# A nanobody against an ArnR1-like winged helix domain

Our starting design was a 126-residue nanobody that sat against the strands of its target, using all three CDR loops. That target was an ArnR1-like winged helix-turn-helix domain-containing protein from a Candidatus Bathyarchaeota archaeon. All structures and binding effects here were computed, not measured.

Target sequence: MRRGPKKGSKFCDLMETLKFLNMFRKKASNVYQLYHSSLHFDSKKIYRYLRYCLKAELLEIDHIEENKFLPAKYYRLTKKGQDLIALFNAANKKTLAPKQ

Starting nanobody: EVQLVESGGGLVQAGGSLRLFCAASGFTVRYHRMAWLRQAPGKRREWVADISVGGRTNYADSVKDRFTISRDNAKNTVSLQMNSLKPEDTAIYFCARARPSSSYYDLKSEEIYDYWGQGTQVTVSS

Structure prediction before any mutation:
Amino acid sequence: MRRGPKKGSKFCDLMETLKFLNMFRKKASNVYQLYHSSLHFDSKKIYRYLRYCLKAELLEIDHIEENKFLPAKYYRLTKKGQDLIALFNAANKKTLAPKQ
Amino acid sequence: EVQLVESGGGLVQAGGSLRLFCAASGFTVRYHRMAWLRQAPGKRREWVADISVGGRTNYADSVKDRFTISRDNAKNTVSLQMNSLKPEDTAIYFCARARPSSSYYDLKSEEIYDYWGQGTQVTVSS
């Protein structure tokens, strides 16, 4: 049974979710790019957050590669996802500070 | 070579309906976000509706509940069903493909679209 406040656990998940979403601020990304990025999530964690963000409509499929043997899906922020990052940055100054 | 060809425009009385079609070649429609935009005389081209890769649809407030965007993956086409047409809907209607990997969210901006059709005229008489 999970201990502590449910909202406290949500904040911990929220911070990781925001870190994950921040990887999409400049452009759409695929799983291979995320795995090889500074995110430092392993494959299982990437797919867990990807599934969550897609279900929560924070991410969506941007496009699928044309004319490839193994076409990759590229994901982008939705308006909801972008608004979440922007709202949190405004409320906490630099908590989500992009590396830009 | 990417091409988009719109059809189905014409003259219709206010309150009537039209269905526009966009035939795509040189790419797979379901792999991309697709949109309809329109341009009335003397005005800027404005976004009307779009459909995402996942099938989620969005509409401009002015056409919501009257227009329906849809996609036929087998025919590689996009359609726009337009009901309860008003004289204000008179415009050239364009089918467009969203640029891959764009981080730009504002779907109303022409900058996010990399290919366009030639347009089809819709005229709604009062």

Let's walk along the interface, numbering each chain sequentially rather than by an antibody scheme. In CDR1, T28 and H32 hydrogen-bonded to target E66, while Y31 paired backbones with target I64 and rested against I64 and E66. The neighboring R33 formed a salt bridge with target E60, despite lying near the target's positive R76.

In CDR2, V53 leaned on target I61 and I64, and binder R56 made another salt bridge to E60. In CDR3, P100 lay against target H63, and S101 and S103 hydrogen-bonded to target D62 and K26, respectively. Binder Y105 rested on target T78 and K79, bonding to the latter's backbone.

Each variant was built from, and compared with, the best design so far, which I'll call the parent sequence.

## Y31V + S52V

Y31V + S52V scored below the parent sequence. Valine preserved the contacts of binder position 31, and in CDR2, V52 pressed against target E60, which serine had only grazed. However, binder R33 lost its salt bridge to E60, and T28 its backbone bond to target E66. A nonpolar group beside E60 may have disturbed the charge pairing.

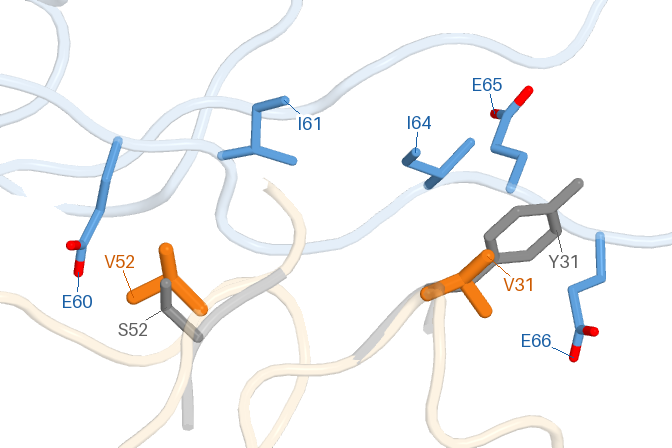
Y31V + S52V near target E60, I64 and E66, with old side chains gray, new ones orange and target residues blue. The close-ups each come from a single predicted structure, whose polar contacts are dashed; the text counts only contacts that most of the models share.

## F27D + S103R

F27D + S103R gave a poorer predicted binder. In CDR1, position 27 gave up a faint contact with target E66. In CDR3, arginine exchanged serine's bond to the target K26 backbone for glancing contacts with R25 and R76, both positive. Target E66 gained a salt bridge from binder R97 but lost both hydrogen bonds with binder T28, apparently an unfavorable trade.

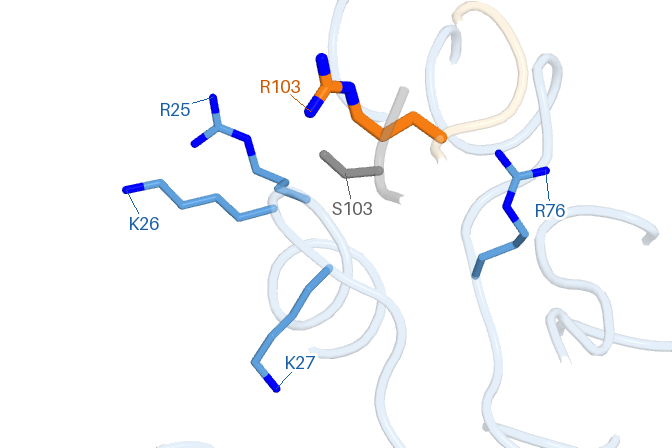
S103R beside target R25, K26, K27 and R76.

## R56Y + Y105F

With R56Y + Y105F, the design scored far below the parent sequence. It could not be placed reliably, so we can reason only from what was removed: the charge that paired with target E60, and the hydroxyl that probably bonded to the target K79 backbone. Either loss could have mattered.

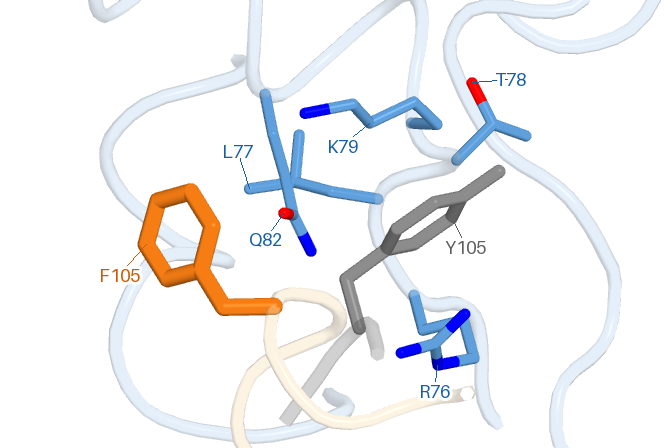
Y105F beside target T78, K79 and Q82.

## T28M + R33Y + Y105R

T28M + R33Y + Y105R was a much poorer predicted binder, with no dependable pose. The original residues had bonded to target E66, E60 and K79, respectively. Disturbing three polar contacts while adding a positive charge near a lysine may have been too much.

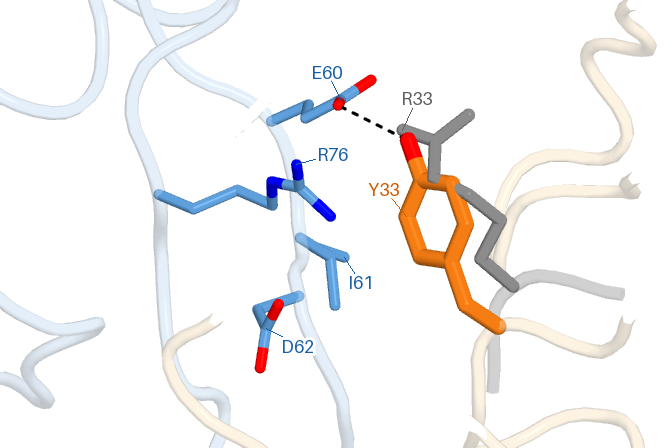
R33Y among target E60, I61, D62 and R76.

## Y105W + D114A

Y105W + D114A scored above the parent sequence and took its place. Tryptophan gave up tyrosine's hold on target T78 and K79 and merely brushed R76. Position 114, also in CDR3, had no stable target contact before or after. Meanwhile, packing against target E66 passed from binder Y31 to H32. These contacts don't explain the gain.

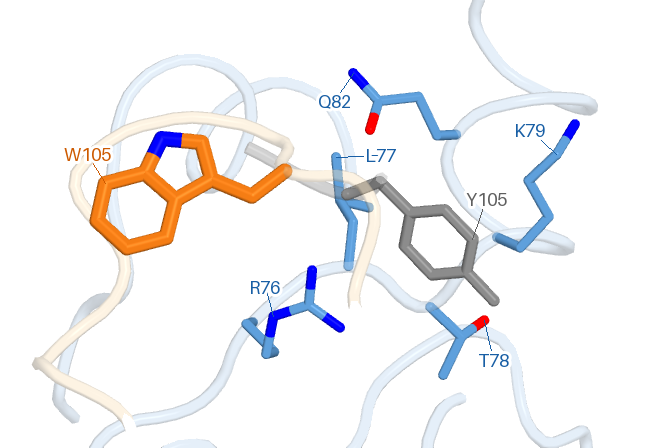
Y105W near target R76, T78 and K79.

## P100Y + S102D + W105Y

The CDR3 variant P100Y + S102D + W105Y scored below the parent sequence. Position 100 still lay against target H63, position 105 still skimmed target R76, and the new aspartate formed no salt bridge with target K26 or K27. With so little changed, the cause remained unclear.

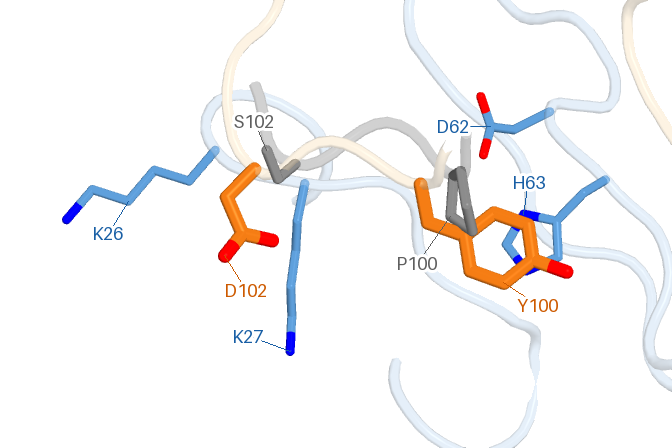
P100Y + S102D beside target K26, K27, D62 and H63.

## G54S + S102G

G54S + S102G scored about level with the parent sequence and was not carried forward. Neither residue at CDR2 position 54 engaged the target steadily. Glycine at 102 lightly touched target K26 and K27, as serine had, and R25 too, suggesting that the serine side chain contributed little.

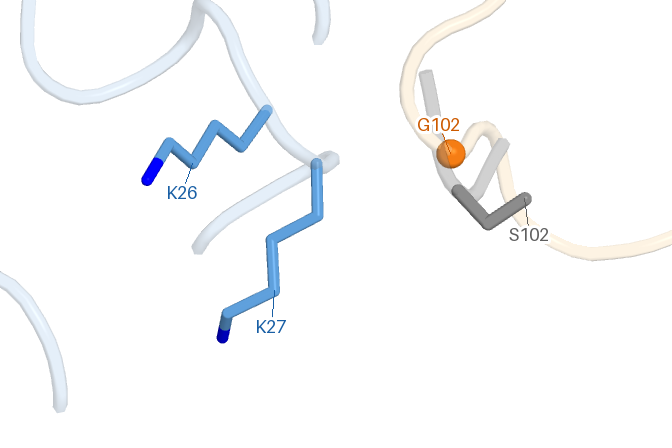
S102G beside target K26 and K27.

## S102G + D106N + L107D

S102G + D106N + L107D made a better predicted binder, and all three CDR3 substitutions entered the parent sequence. Where leucine had rested against target R76, aspartate now formed a salt bridge. Binder R33 also settled against R76 and switched its own salt bridge from target E60 to D62.

Binder G102 still only brushed the target's lysines, and position 106 still had no steady partner. L107D is therefore the likeliest contributor, perhaps by easing repulsion between the two arginines, although it was never tested alone.

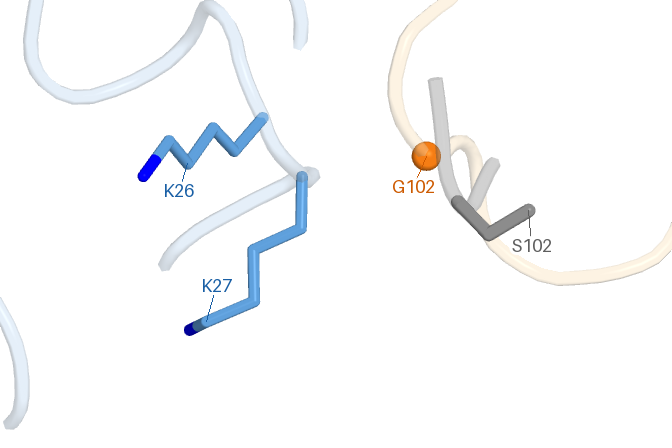
S102G with target K26 and K27.

## T28N + S101N

T28N + S101N scored far below the parent sequence. Binder N28 kept one hydrogen bond to target E66 but lost the backbone one, and binder H32 let go of E66 as Y31 moved against it. In CDR3, N101 lost serine's backbone bond to target D62. Asparagine is polar too, but its extra bulk may have displaced both loops.

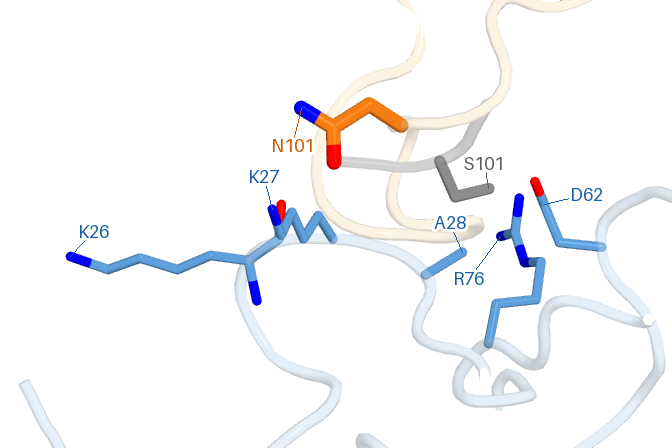
S101N among target K26, K27, A28, D62 and R76.

## Y31M + R33Y + W105L

A much poorer predicted binder came from Y31M + R33Y + W105L. Methionine preserved the contacts with target I64, and binder position 105 stayed marginal. Tyrosine at 33 still lay against target R76 but had no charge to offer D62. Binder D107 also lost its salt bridge, and H32 its packing on target E66. The broken charge network seems the most plausible cause.

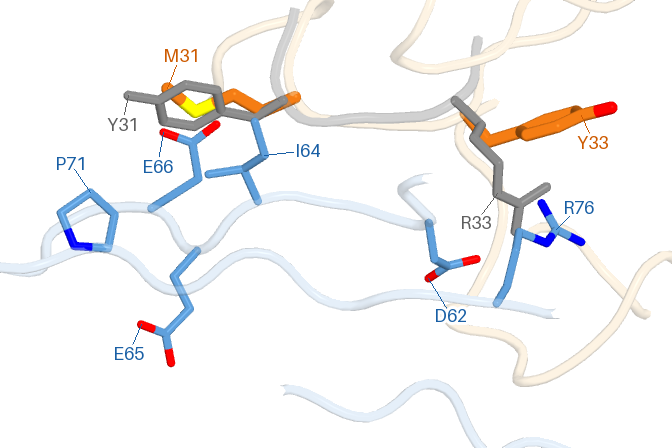
Y31M + R33Y near target D62, I64, E66 and R76.

## H32V + S52G + Y104W

H32V + S52G + Y104W scored far below the parent sequence. Valine could not reproduce histidine's hydrogen bond to target E66 and lost the packing there as well. Glycine dropped a faint contact with target E60. In CDR3, W104 rested on target T78 and K79, replacing a backbone bond to Q82. New packing, including binder Y31 against target E66, apparently could not make up for the lost bonds.

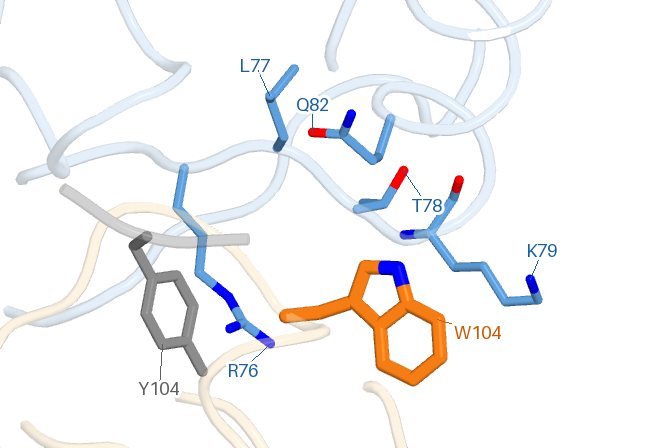
Y104W near target T78, K79 and Q82, with the old binder laid onto the new pose.

## R33I + W105Y

The R33I + W105Y variant was a far poorer predicted binder. Isoleucine, short and uncharged, scarcely reached target D62 and R76, and the salt bridges of binder R33 and D107 both disappeared. Tyrosine at 105 skimmed target Q82 just as tryptophan had. Notice that two different replacements of R33 had now coincided with losing the D107 bridge, suggesting that these residues worked together.

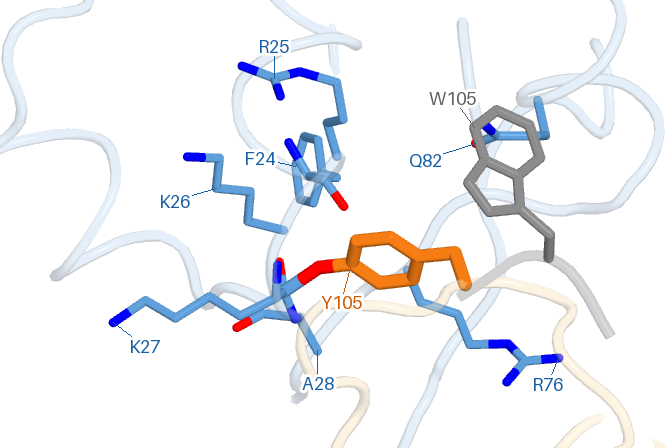
W105Y near target F24, R76 and Q82.

## Y31R + S101D

Y31R + S101D scored a long way below the parent sequence. Arginine retained the contacts with target I64 and added a bond to the backbone of E65. Aspartate, however, lost the backbone bond to target D62, and binder D107 parted from target R76. Repulsion between the new aspartate and D62 is a reasonable explanation.

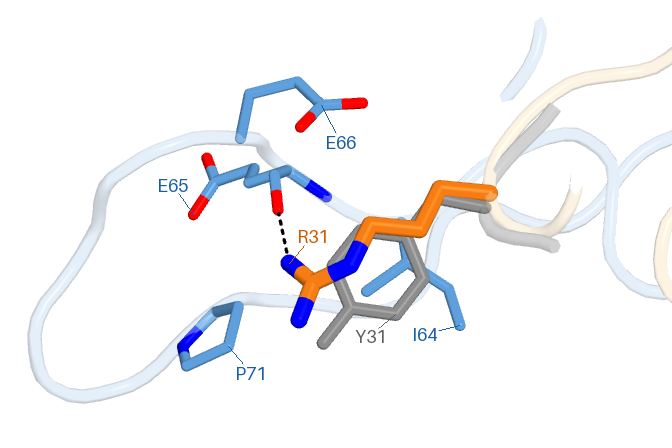
Y31R beside target I64, E65, E66 and P71.

## Y31M + R56L + S101M

Y31M + R56L + S101M produced a much poorer predicted binder whose placement was uncertain. Methionine at 31 had earlier preserved the contacts with target I64, so suspicion falls on the other substitutions. Leucine removed the charge facing target E60, and methionine at 101 may have crowded the approach to target D62.

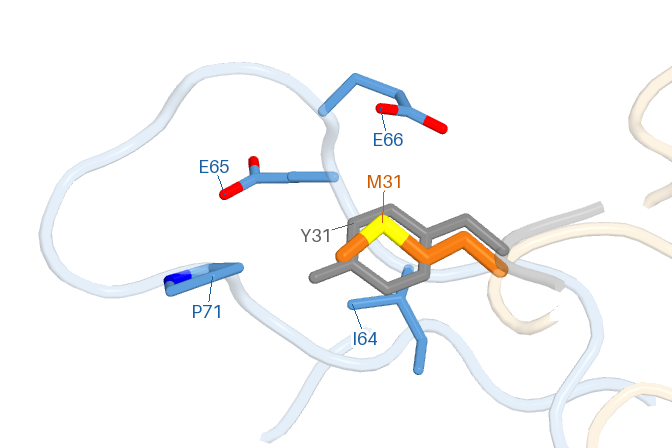
Y31M beside target I64, E65, E66 and P71.

## P100M + S101L

P100M + S101L scored far below the parent sequence, and no trustworthy pose emerged. Proline had rested on target H63, with serine bonded to the adjacent D62. Exchanging a rigid residue and a small polar one for two larger nonpolar side chains may have reshaped this part of CDR3.

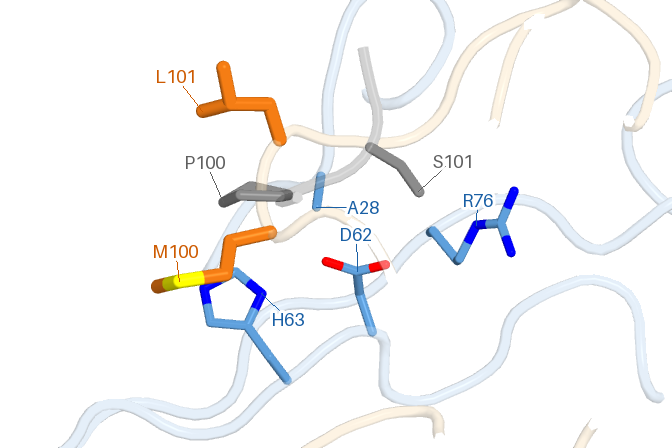
P100M + S101L near target A28, D62, H63 and R76.

## P100H + G102Y

With P100H + G102Y, the nanobody was a far poorer predicted binder. Histidine still lay against target H63, and tyrosine only grazed target K26 and K27, so the contacts offer no explanation. Proline and glycine both have unusual backbone preferences, and the cost may have been in loop shape.

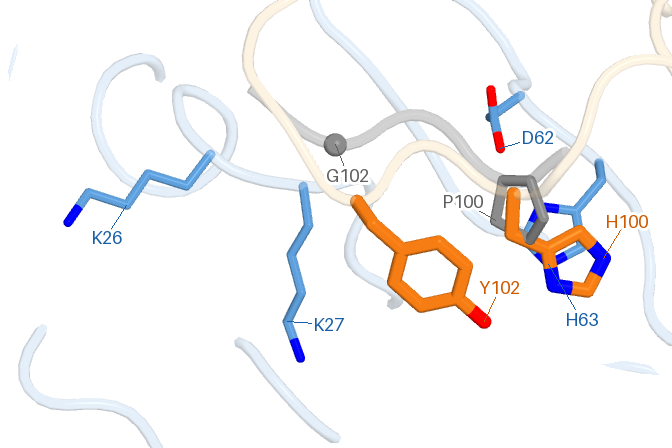
P100H + G102Y beside target K26, K27, D62 and H63.

## W105Y + I112N

W105Y + I112N scored above the parent sequence, and both substitutions were kept. Tryptophan had only brushed target Q82, whereas tyrosine nestled against R76, L77 and Q82 and hydrogen-bonded to the target F24 backbone. A smaller ring tipped with a hydroxyl seems suited to that spot. Position 112, further along CDR3, had no stable contact either way.

Remember, though, that W105Y had appeared in two poorer variants without making these contacts. Its fit apparently depended on the rest of the binder, and I112N may have helped indirectly.

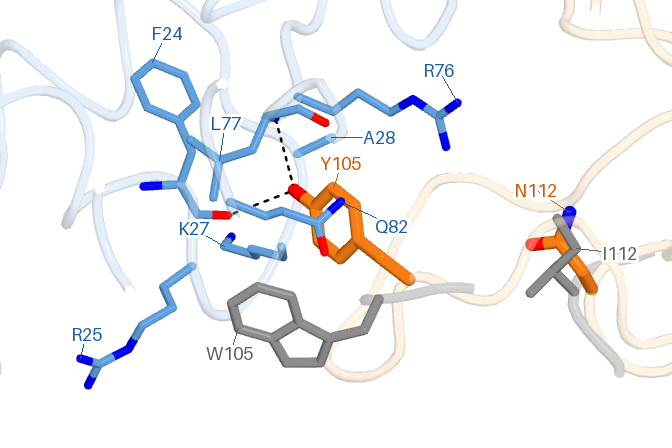
W105Y + I112N with target F24, R76, L77 and Q82.

## R56L + S101K + Y105F

R56L + S101K + Y105F was a much poorer predicted binder. In the parent sequence, S101 paired backbones with target A28 and bonded to D62 and R76, but lysine kept only the backbone bond to D62. Leucine lost the salt bridge to target E60. Phenylalanine, lacking a hydroxyl, lost the bond to target F24 and most of the packing. Binder S103 shifted its backbone bond from target K26 to R76, and binder Y104 met target K79, suggesting a rearranged CDR3.

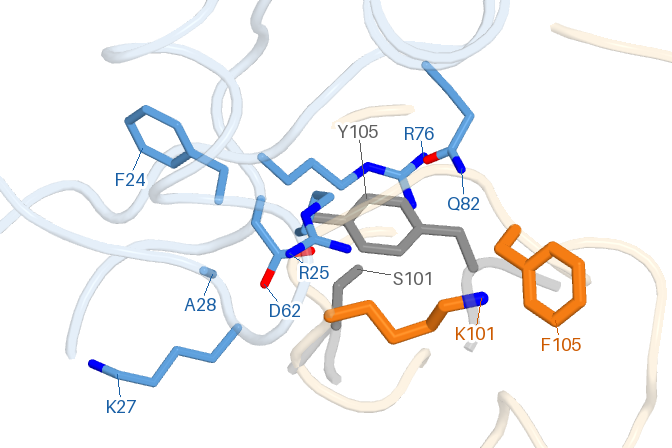
S101K + Y105F among target F24, A28, D62, R76 and Q82.

## R33T + V53F + P100Y

R33T + V53F + P100Y scored far below the parent sequence and could not be positioned with confidence. Threonine removed the charge that paired with target D62, while aromatic rings replaced compact residues against target I61 and H63. Lost charge pairing and crowding could both have contributed.

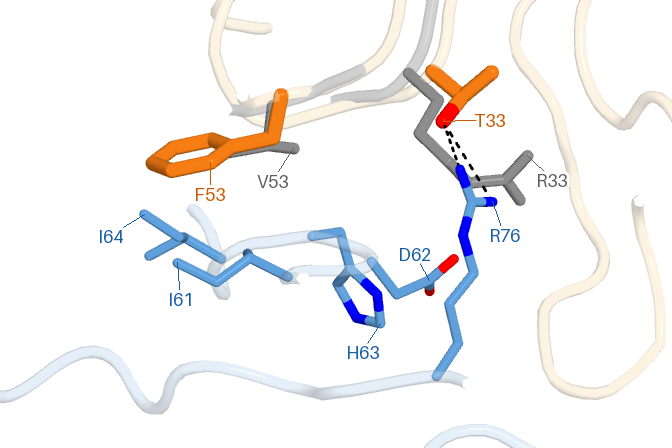
R33T + V53F near target I61, D62, I64 and R76.

## S102G + D106N + L107D + I112N + D114A

The best design overall came from the W105Y + I112N variant. It differed from the start by S102G + D106N + L107D + I112N + D114A, all in CDR3, with position 105 back at tyrosine. It was a far better predicted binder than the starting nanobody, and its interface was modelled with confidence.

Final sequence: EVQLVESGGGLVQAGGSLRLFCAASGFTVRYHRMAWLRQAPGKRREWVADISVGGRTNYADSVKDRFTISRDNAKNTVSLQMNSLKPEDTAIYFCARARPSGSYYNDKSEENYAYWGQGTQVTVSS

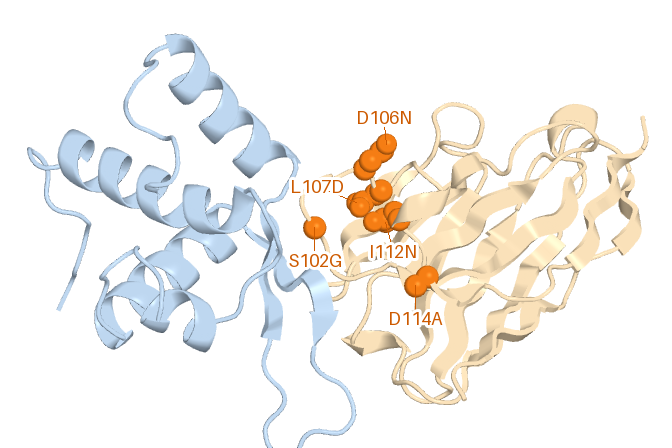
The whole final complex, with the target pale blue, the binder pale orange and side chains that differ from the start as orange spheres.

So what did this target want from a binder? Because substitutions always came in groups, each preference is an inference. The predictions favored complementary charges across the target's strands: binder R56 for target E60, binder R33 for target D62, and binder D107 for target R76.

In CDR1, they favored the hydrogen-bonding T28 and H32 facing target E66. Binder position 31 paired backbones with target I64 using several different side chains, although no variant replacing its tyrosine scored higher. Compact residues supplied packing, with binder V53 on target I61 and binder P100 on target H63.

Further along CDR3, they favored a small, polar serine at 101 among target A28, D62 and R76, a small residue at 102, and serine at 103 beside target K26. Tyrosine at 105 worked best when it could reach the target F24 backbone and lie against R76, L77 and Q82.

The predictions argued against removing the charge from binder R33 or R56, putting bulk or charge at 101, replacing P100, and trading hydrogen bonds to target E66 for nonpolar contact.